Designing a minibinder against a bacterial PadR protein

How can a small helical protein cover a patch of nonpolar side chains while accommodating the lysines and arginines around it? That is the problem posed by this site on a bacterial transcription regulator, a PadR N-terminal domain-containing protein. Every structure and binding outcome here is a computed prediction, not a measurement.

Target sequence: MDLLTRMEELLLLSVWRLQEDAYGLEIRQHLSELLGKDFSVGSVYVPLKRLKKRGYLTTWDSDPTDERGGRSKRFFKLTSKGVNALQQVKTVQEQTWSDLPDLGLEWYPSKATLT

Starting binder, 77 residues: GLEELLNLSEEELAEFIKEHPDEVVEVLEEAVREAGENEEHQDAKPFFQEHVLYYAKNPKPKETKELVEAFKKELSQ

Each candidate is made from the current lead, initially the starting binder, and its edits carry forward only if it is predicted to do better. Edited residues always belong to the binder.

1. Q: His51Lys + Leu53Tyr edits helix 4, where His51 rests against target Gly24, Leu25, Arg28 and Val41, and Leu53 against target Arg71. True or false: this candidate is predicted to outperform the current lead? A: False, it is predicted to underperform badly. No reliable binding arrangement emerges. Lysine may be repelled by target Arg28, though either edit could be responsible.

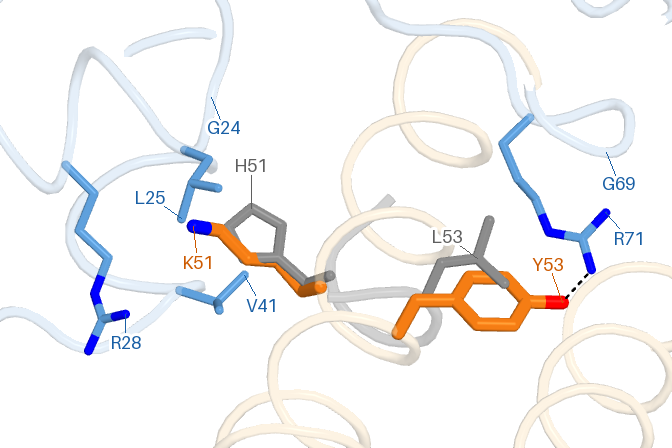
His51Lys + Leu53Tyr, with old side chains gray, new ones orange, and target residues including Leu25, Arg28, Val41 and Arg71 blue. In every panel, a dashed line is a polar contact in that particular model; the text follows the consensus of the predictions, so the two can differ.

2. Q: Tyr54Leu replaces a helix 4 ring that lies on target Leu25. Is it true that predicted binding is unaffected? A: No, it drops steeply. Leucine still meets target Leu25, but binder Asp43 loses its backbone hydrogen bond to target Arg74, and binder Phe47 and His51 lose touch with target Phe76 and Gly24, respectively. The larger ring may help seat the whole helix.

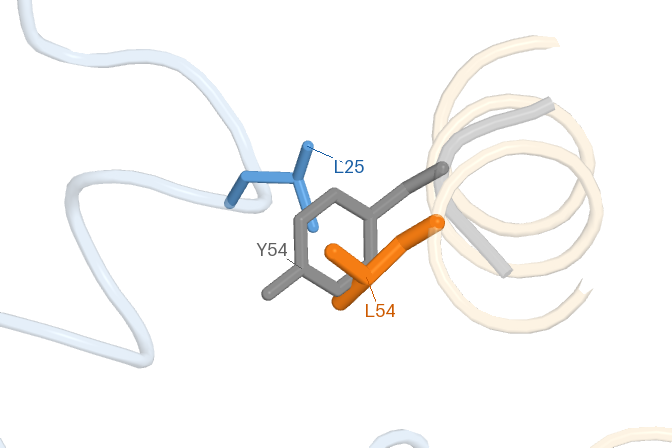
Tyr54Leu beside target Leu25.

3. Q: Glu29Gln neutralizes a helix 3 residue with no lasting target contact. Does the candidate retain, exceed or fall short of the current lead's predicted binding? A: It falls far short. The binder's placement becomes uncertain. Direct contacts do not explain this, although losing a negative charge might weaken attraction to a basic site.

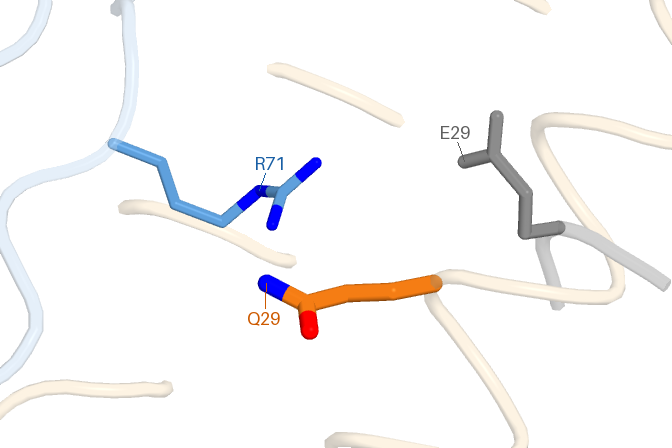
Glu29Gln, overlaid on the earlier design's pose, with target Arg71.

4. Q: Phe47Ala removes a helix 4 ring nestled among target Gly24, Val41, Tyr45, Leu48 and Phe76. Is the binder predicted to become less sticky toward the target? A: Yes, far less sticky. It finds no convincing position, probably because a methyl group cannot fill the nonpolar pocket that the ring occupies.

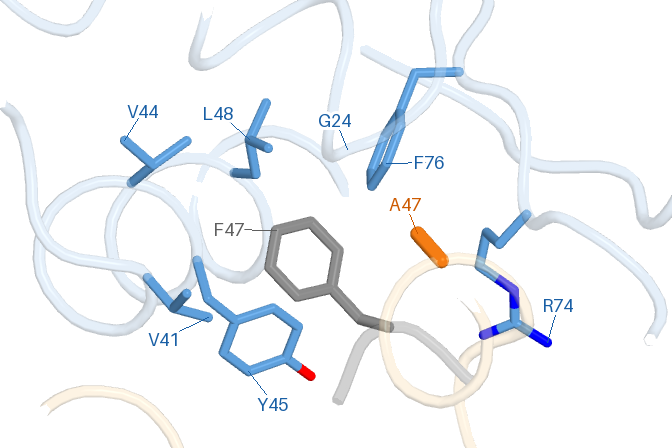
Phe47Ala, overlaid on the earlier pose, among target Val41, Tyr45, Leu48 and Phe76.

5. Q: Phe48Met + Glu74Asp alters two neighbors of target Tyr45. Phe48, in helix 4, also touches target Val41, and Glu74, in helix 5, forms a salt bridge with target Lys49. What is the expected outcome? A: Probably much diminished binding. The new contacts cannot be assigned reliably. Losing a flat ring, shortening the acid's reach, or both may be to blame.

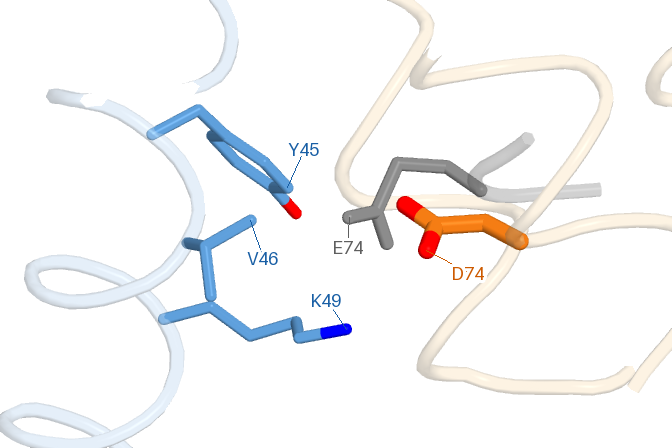
Glu74Asp, overlaid on the earlier pose, with target Tyr45, Val46 and Lys49.

6. Q: Val27Leu + Leu28Phe enlarges two helix 3 residues, neither in regular contact with the target. True or false: this candidate is predicted to outperform the current lead? A: True, and it becomes the current lead, carrying both edits forward. The new residues also stay off the interface, so their contacts offer no explanation. One or both may improve the binder's internal packing and steady its binding face.

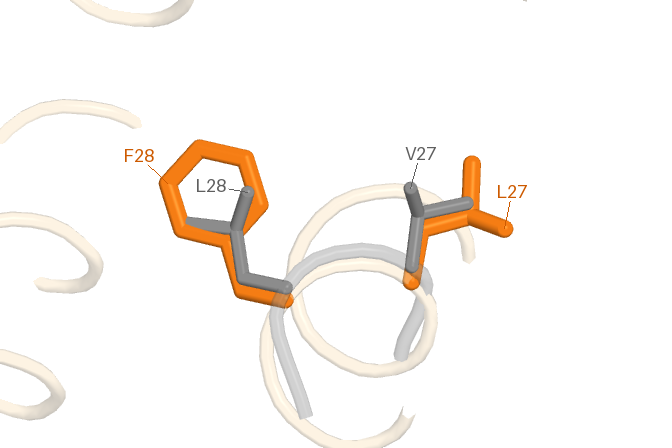
Val27Leu + Leu28Phe, with no target residue near enough to draw.

7. Q: Leu67Ala trims a helix 5 side chain that leans on target Val41. Is it true that predicted binding is unaffected? A: No, it drops. Alanine still touches target Val41, while binder Asp22 gains a salt bridge to target Arg71 and binder Phe48 reaches target Gly42. These gains apparently fail to make up for leucine's nonpolar bulk.

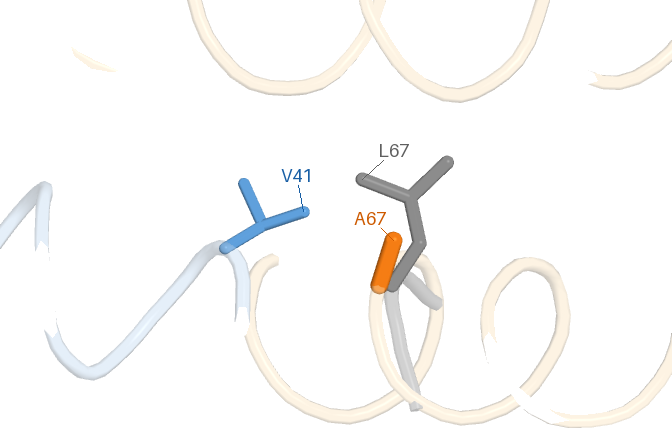
Leu67Ala beside target Val41.

8. Q: Glu50Tyr replaces a helix 4 acid that hydrogen-bonds to the backbone of target Leu25. Does the candidate retain, exceed or fall short of the current lead's predicted binding? A: It falls far short. Tyrosine lies against target Tyr23, Arg71, Ser72 and Lys73, but the hydrogen bond disappears, and binder Phe47 loses target Leu48 and Phe76. A carboxylate likely suits the exposed backbone amides where this target helix begins, whereas the ring may pull the binder out of position.

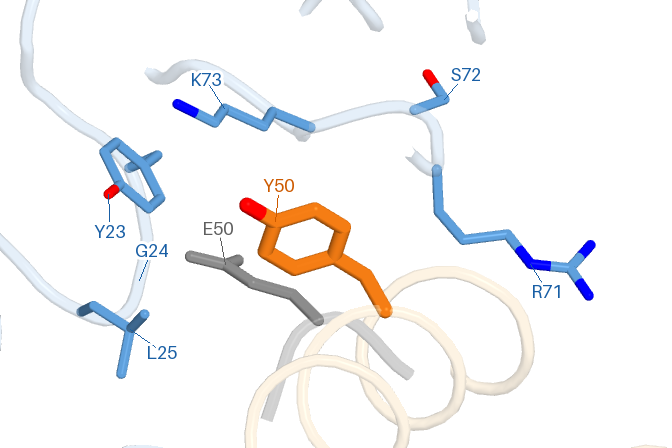
Glu50Tyr with target Tyr23, Leu25, Arg71, Ser72 and Lys73.

9. Q: Asp43Ile + Tyr54Leu edits helix 4 twice. Asp43 forms salt bridges with target Lys52 and Arg74, plus a backbone hydrogen bond to the latter, while Tyr54 covers target Leu25. Is the binder predicted to become less sticky? A: Yes, much less. No dependable complex emerges. Tyr54Leu is already harmful alone in the starting binder, and losing the salt bridges plausibly adds to the cost.

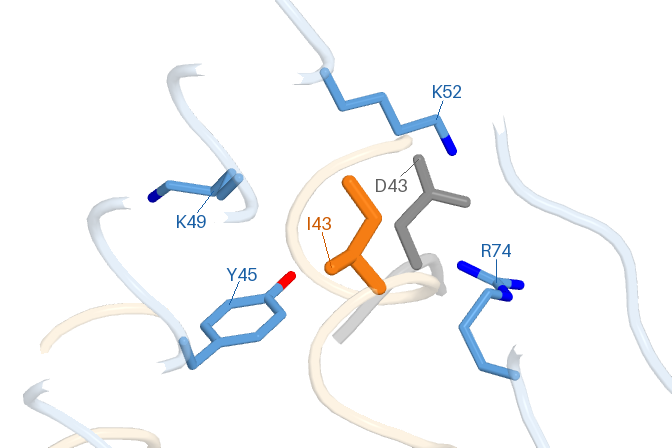
Asp43Ile, overlaid on the earlier pose, with target Tyr45, Lys49, Lys52 and Arg74.

10. Q: Ala44Tyr enlarges a helix 4 residue that sits against target Tyr45 and shares a backbone hydrogen bond with it. What is the expected outcome? A: Probably greatly diminished binding. The binder has no clear seat on the target, suggesting that this close approach leaves no room for another ring.

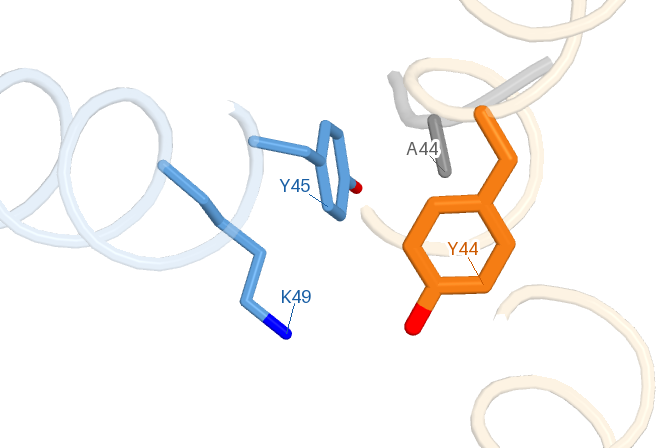
Ala44Tyr beside target Tyr45 and Lys49.

11. Q: Tyr54Gln + Glu66Lys replaces the ring on target Leu25 and a helix 5 acid that only grazes target Ser40. True or false: this candidate is predicted to outperform the current lead? A: False, it is predicted to do far worse. Its position is unresolved. Glutamine may cover the target leucine poorly, and added positive charge may oppose the basic site, but the effects cannot be separated.

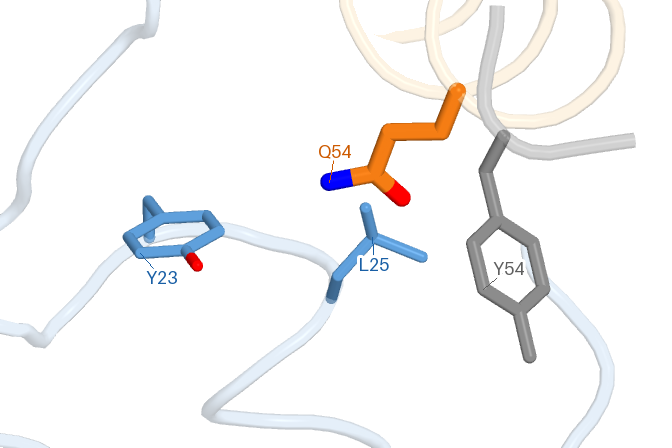
Tyr54Gln, overlaid on the earlier pose, with target Tyr23 and Leu25.

12. Q: Glu50Tyr + Glu74Gln removes two acids, the first bonded to the backbone of target Leu25, the second touching target Tyr45 and paired with target Lys49. Is it true that predicted binding is unaffected? A: No, it drops sharply. The modelled arrangement is too uncertain to interpret. Glu50Tyr alone is very costly, so the share due to Glu74Gln is unknown.

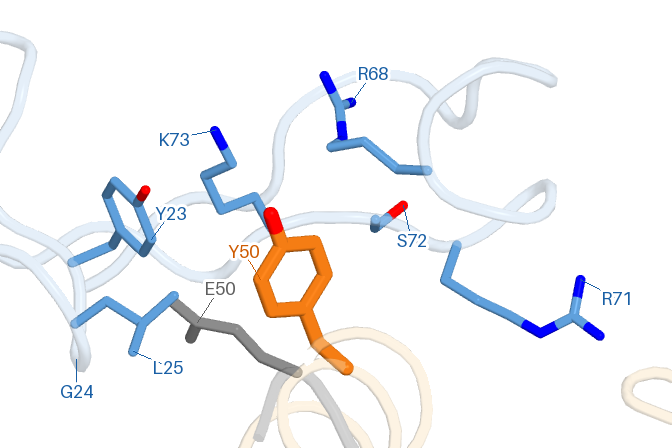
Glu50Tyr with target Tyr23, Leu25, Arg68, Arg71 and Lys73.

13. Q: Lys45Ser + His51Phe edits helix 4. Lys45 has no persistent target partner, while His51 touches target Gly24, Leu25, Arg28 and Val41 and, in the current lead, hydrogen-bonds to that arginine. Does the candidate retain, exceed or fall short of the lead's predicted binding? A: It falls far short. No trustworthy fit appears. Phenylalanine lacks histidine's hydrogen-bonding nitrogens, though serine could also weaken the helix.

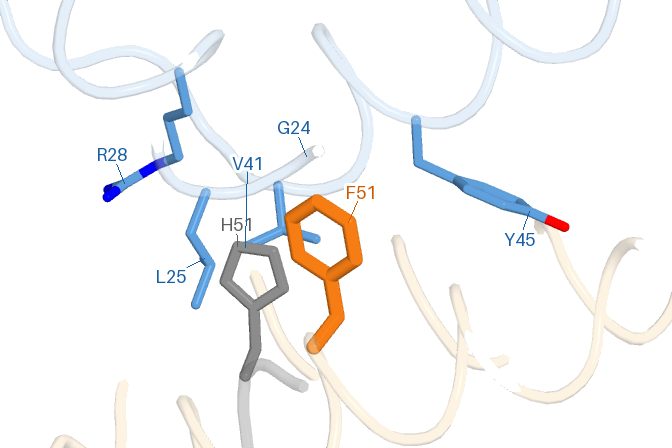
His51Phe among target Gly24, Leu25, Arg28, Val41 and Tyr45.

14. Q: Phe48His + Glu50Ala changes the ring against target Val41 and Tyr45 and the acid bonded to the backbone of target Leu25. Is the binder predicted to become less sticky? A: Yes, far less sticky. It cannot be placed with confidence. Histidine may be too polar for that patch, and alanine cannot supply the side-chain hydrogen bond, so either edit could account for the loss.

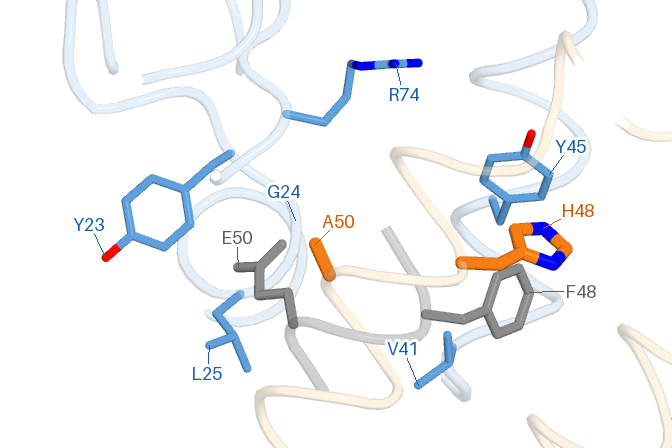
Phe48His + Glu50Ala, overlaid on the earlier pose, with target Tyr23, Leu25, Val41 and Tyr45.

15. Q: Glu40Ala removes a helix 4 acid paired with target Lys53. What is the expected outcome? A: Probably diminished binding. Alanine merely brushes target Tyr45, and the missing salt bridge is the likeliest cause.

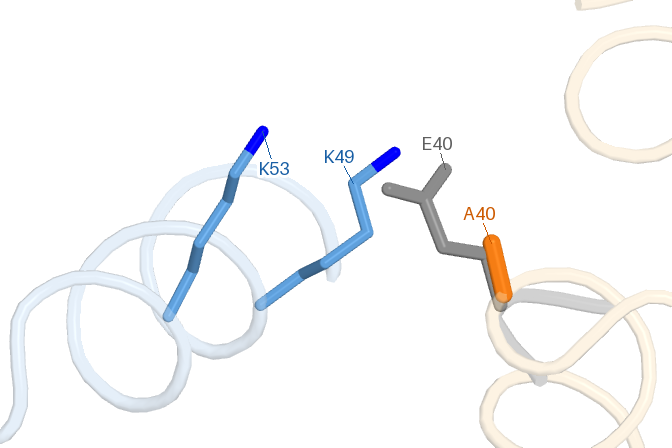
Glu40Ala with target Lys49 and Lys53.

16. Q: His51Trp enlarges the ring that sits among target Gly24, Leu25 and Val41 and hydrogen-bonds to target Arg28. True or false: this candidate is predicted to outperform the current lead? A: False, it is predicted to underperform by a wide margin. No well-defined complex results. Together with the lysine and phenylalanine candidates, this suggests a need for a compact ring that can accept a hydrogen bond, although only tryptophan is tested alone.

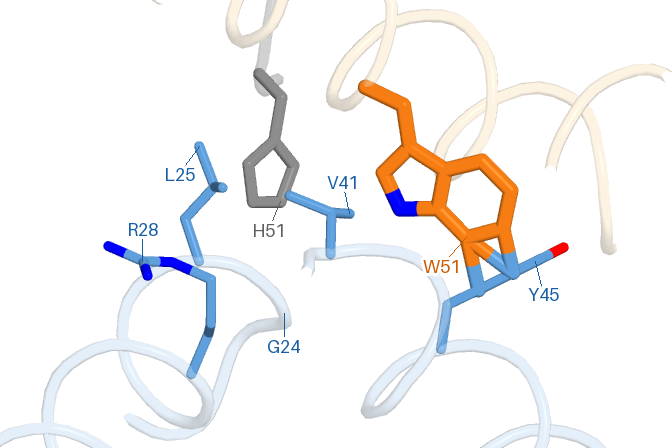
His51Trp among target Gly24, Leu25, Arg28, Val41 and Tyr45.

17. Q: Phe47Ala + Leu53Phe removes the ring from the pocket lined by target Gly24, Val41, Tyr45, Leu48 and Phe76, and adds one where leucine meets target Arg71. Is it true that predicted binding is unaffected? A: No, it drops heavily. Where the binder sits is unclear. As with Phe47Ala alone, the emptied pocket is the likely cause, and a ring elsewhere does not compensate.

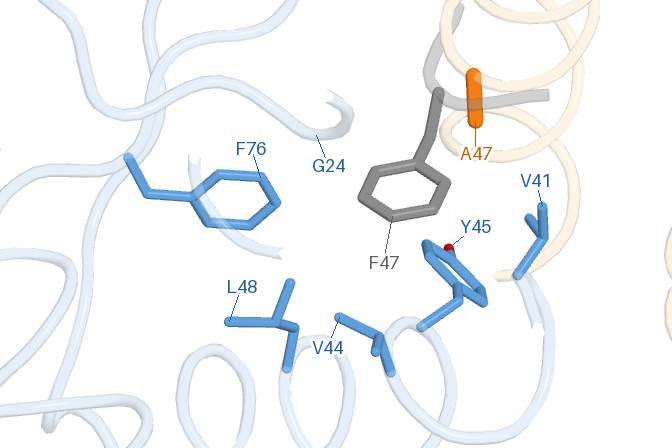
Phe47Ala, overlaid on the earlier pose, with target Val41, Val44, Tyr45, Leu48 and Phe76.

18. Q: Tyr55Leu replaces a helix 4 residue that hydrogen-bonds to target Arg28. Does the candidate retain, exceed or fall short of the current lead's predicted binding? A: It roughly retains it, and the lead keeps its tyrosine. Leucine makes no sustained target contact. The lost bond seems to be worth little, perhaps because water can serve the arginine equally well.

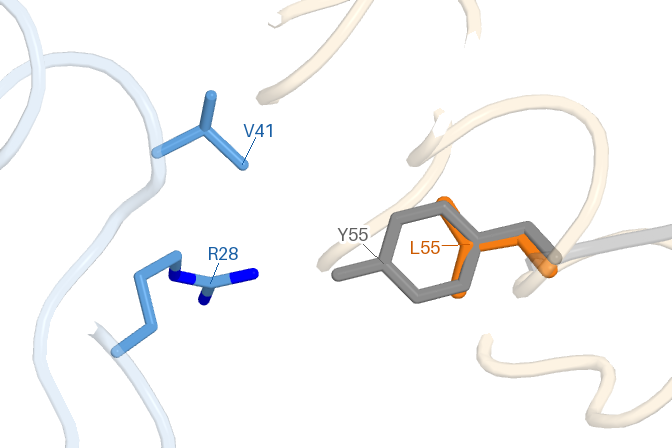
Tyr55Leu with target Arg28 and Val41.

19. Q: Pro46Phe replaces a helix 4 proline resting on target Arg74. Is the binder predicted to become less sticky? A: No, it is predicted to become stickier, and this candidate becomes the current lead. Phenylalanine spans target Ser72, Lys73 and Arg74. Binder Asp22 and Glu39 gain salt bridges to target Arg71 and Lys52, respectively, and binder Glu40 gains a backbone hydrogen bond to target Tyr45. Binder Asp43 loses its backbone bond to target Arg74, and binder His51 leaves target Gly24. Broader packing probably outweighs these losses, and removing proline may also favor the helix.

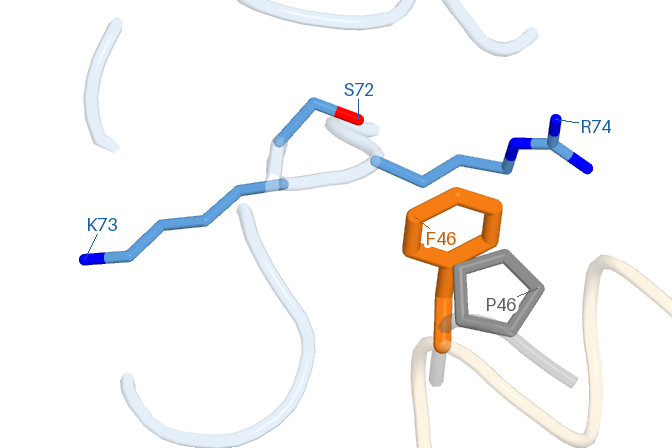
Pro46Phe against target Ser72, Lys73 and Arg74.

The best design overall carries Val27Leu + Leu28Phe + Pro46Phe. It is predicted to bind far better than the starting binder, and its interface is modelled with confidence.

Final sequence: GLEELLNLSEEELAEFIKEHPDEVVELFEEAVREAGENEEHQDAKFFFQEHVLYYAKNPKPKETKELVEAFKKELSQ

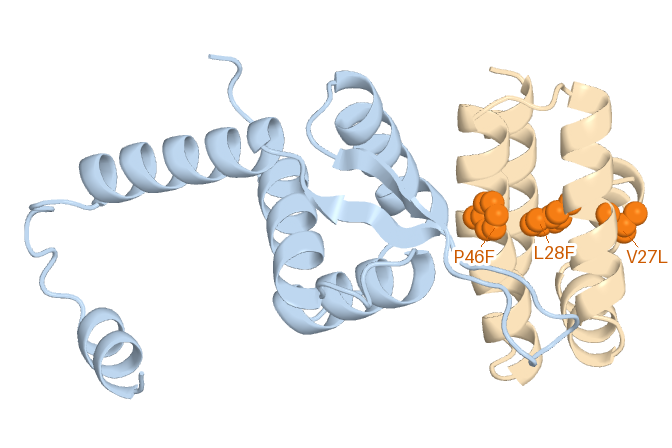
The final complex, with the target pale blue, the binder pale orange, and side chains that differ from the start as orange spheres.

The predictions favor a binder whose helix 4 presents a closely fitted, largely nonpolar face. They want Phe47 in the pocket around target Val41, Tyr45, Leu48 and Phe76, a small residue at 44, compact, polar His51 beside target Arg28, and Tyr54 over target Leu25. Phenylalanine at binder position 46 extends this face, and Leu67 supports it from helix 5. Larger nonpolar residues at binder positions 27 and 28 help as a pair, apparently from within.

Around that center, the predictions favor acids, with binder Glu50 at the backbone of target Gly24 and Leu25, and binder Glu40 facing target Lys53. Binder Asp43 and Glu74, along with the ring of Phe48, also look worth keeping, though they are tested only in combined edits. Binder position 55 tolerates leucine. The changes to avoid are emptying the pocket, crowding positions 44 or 51, shrinking 54 or 67, and giving up acids, even one such as binder Glu29 that has no direct partner on the target.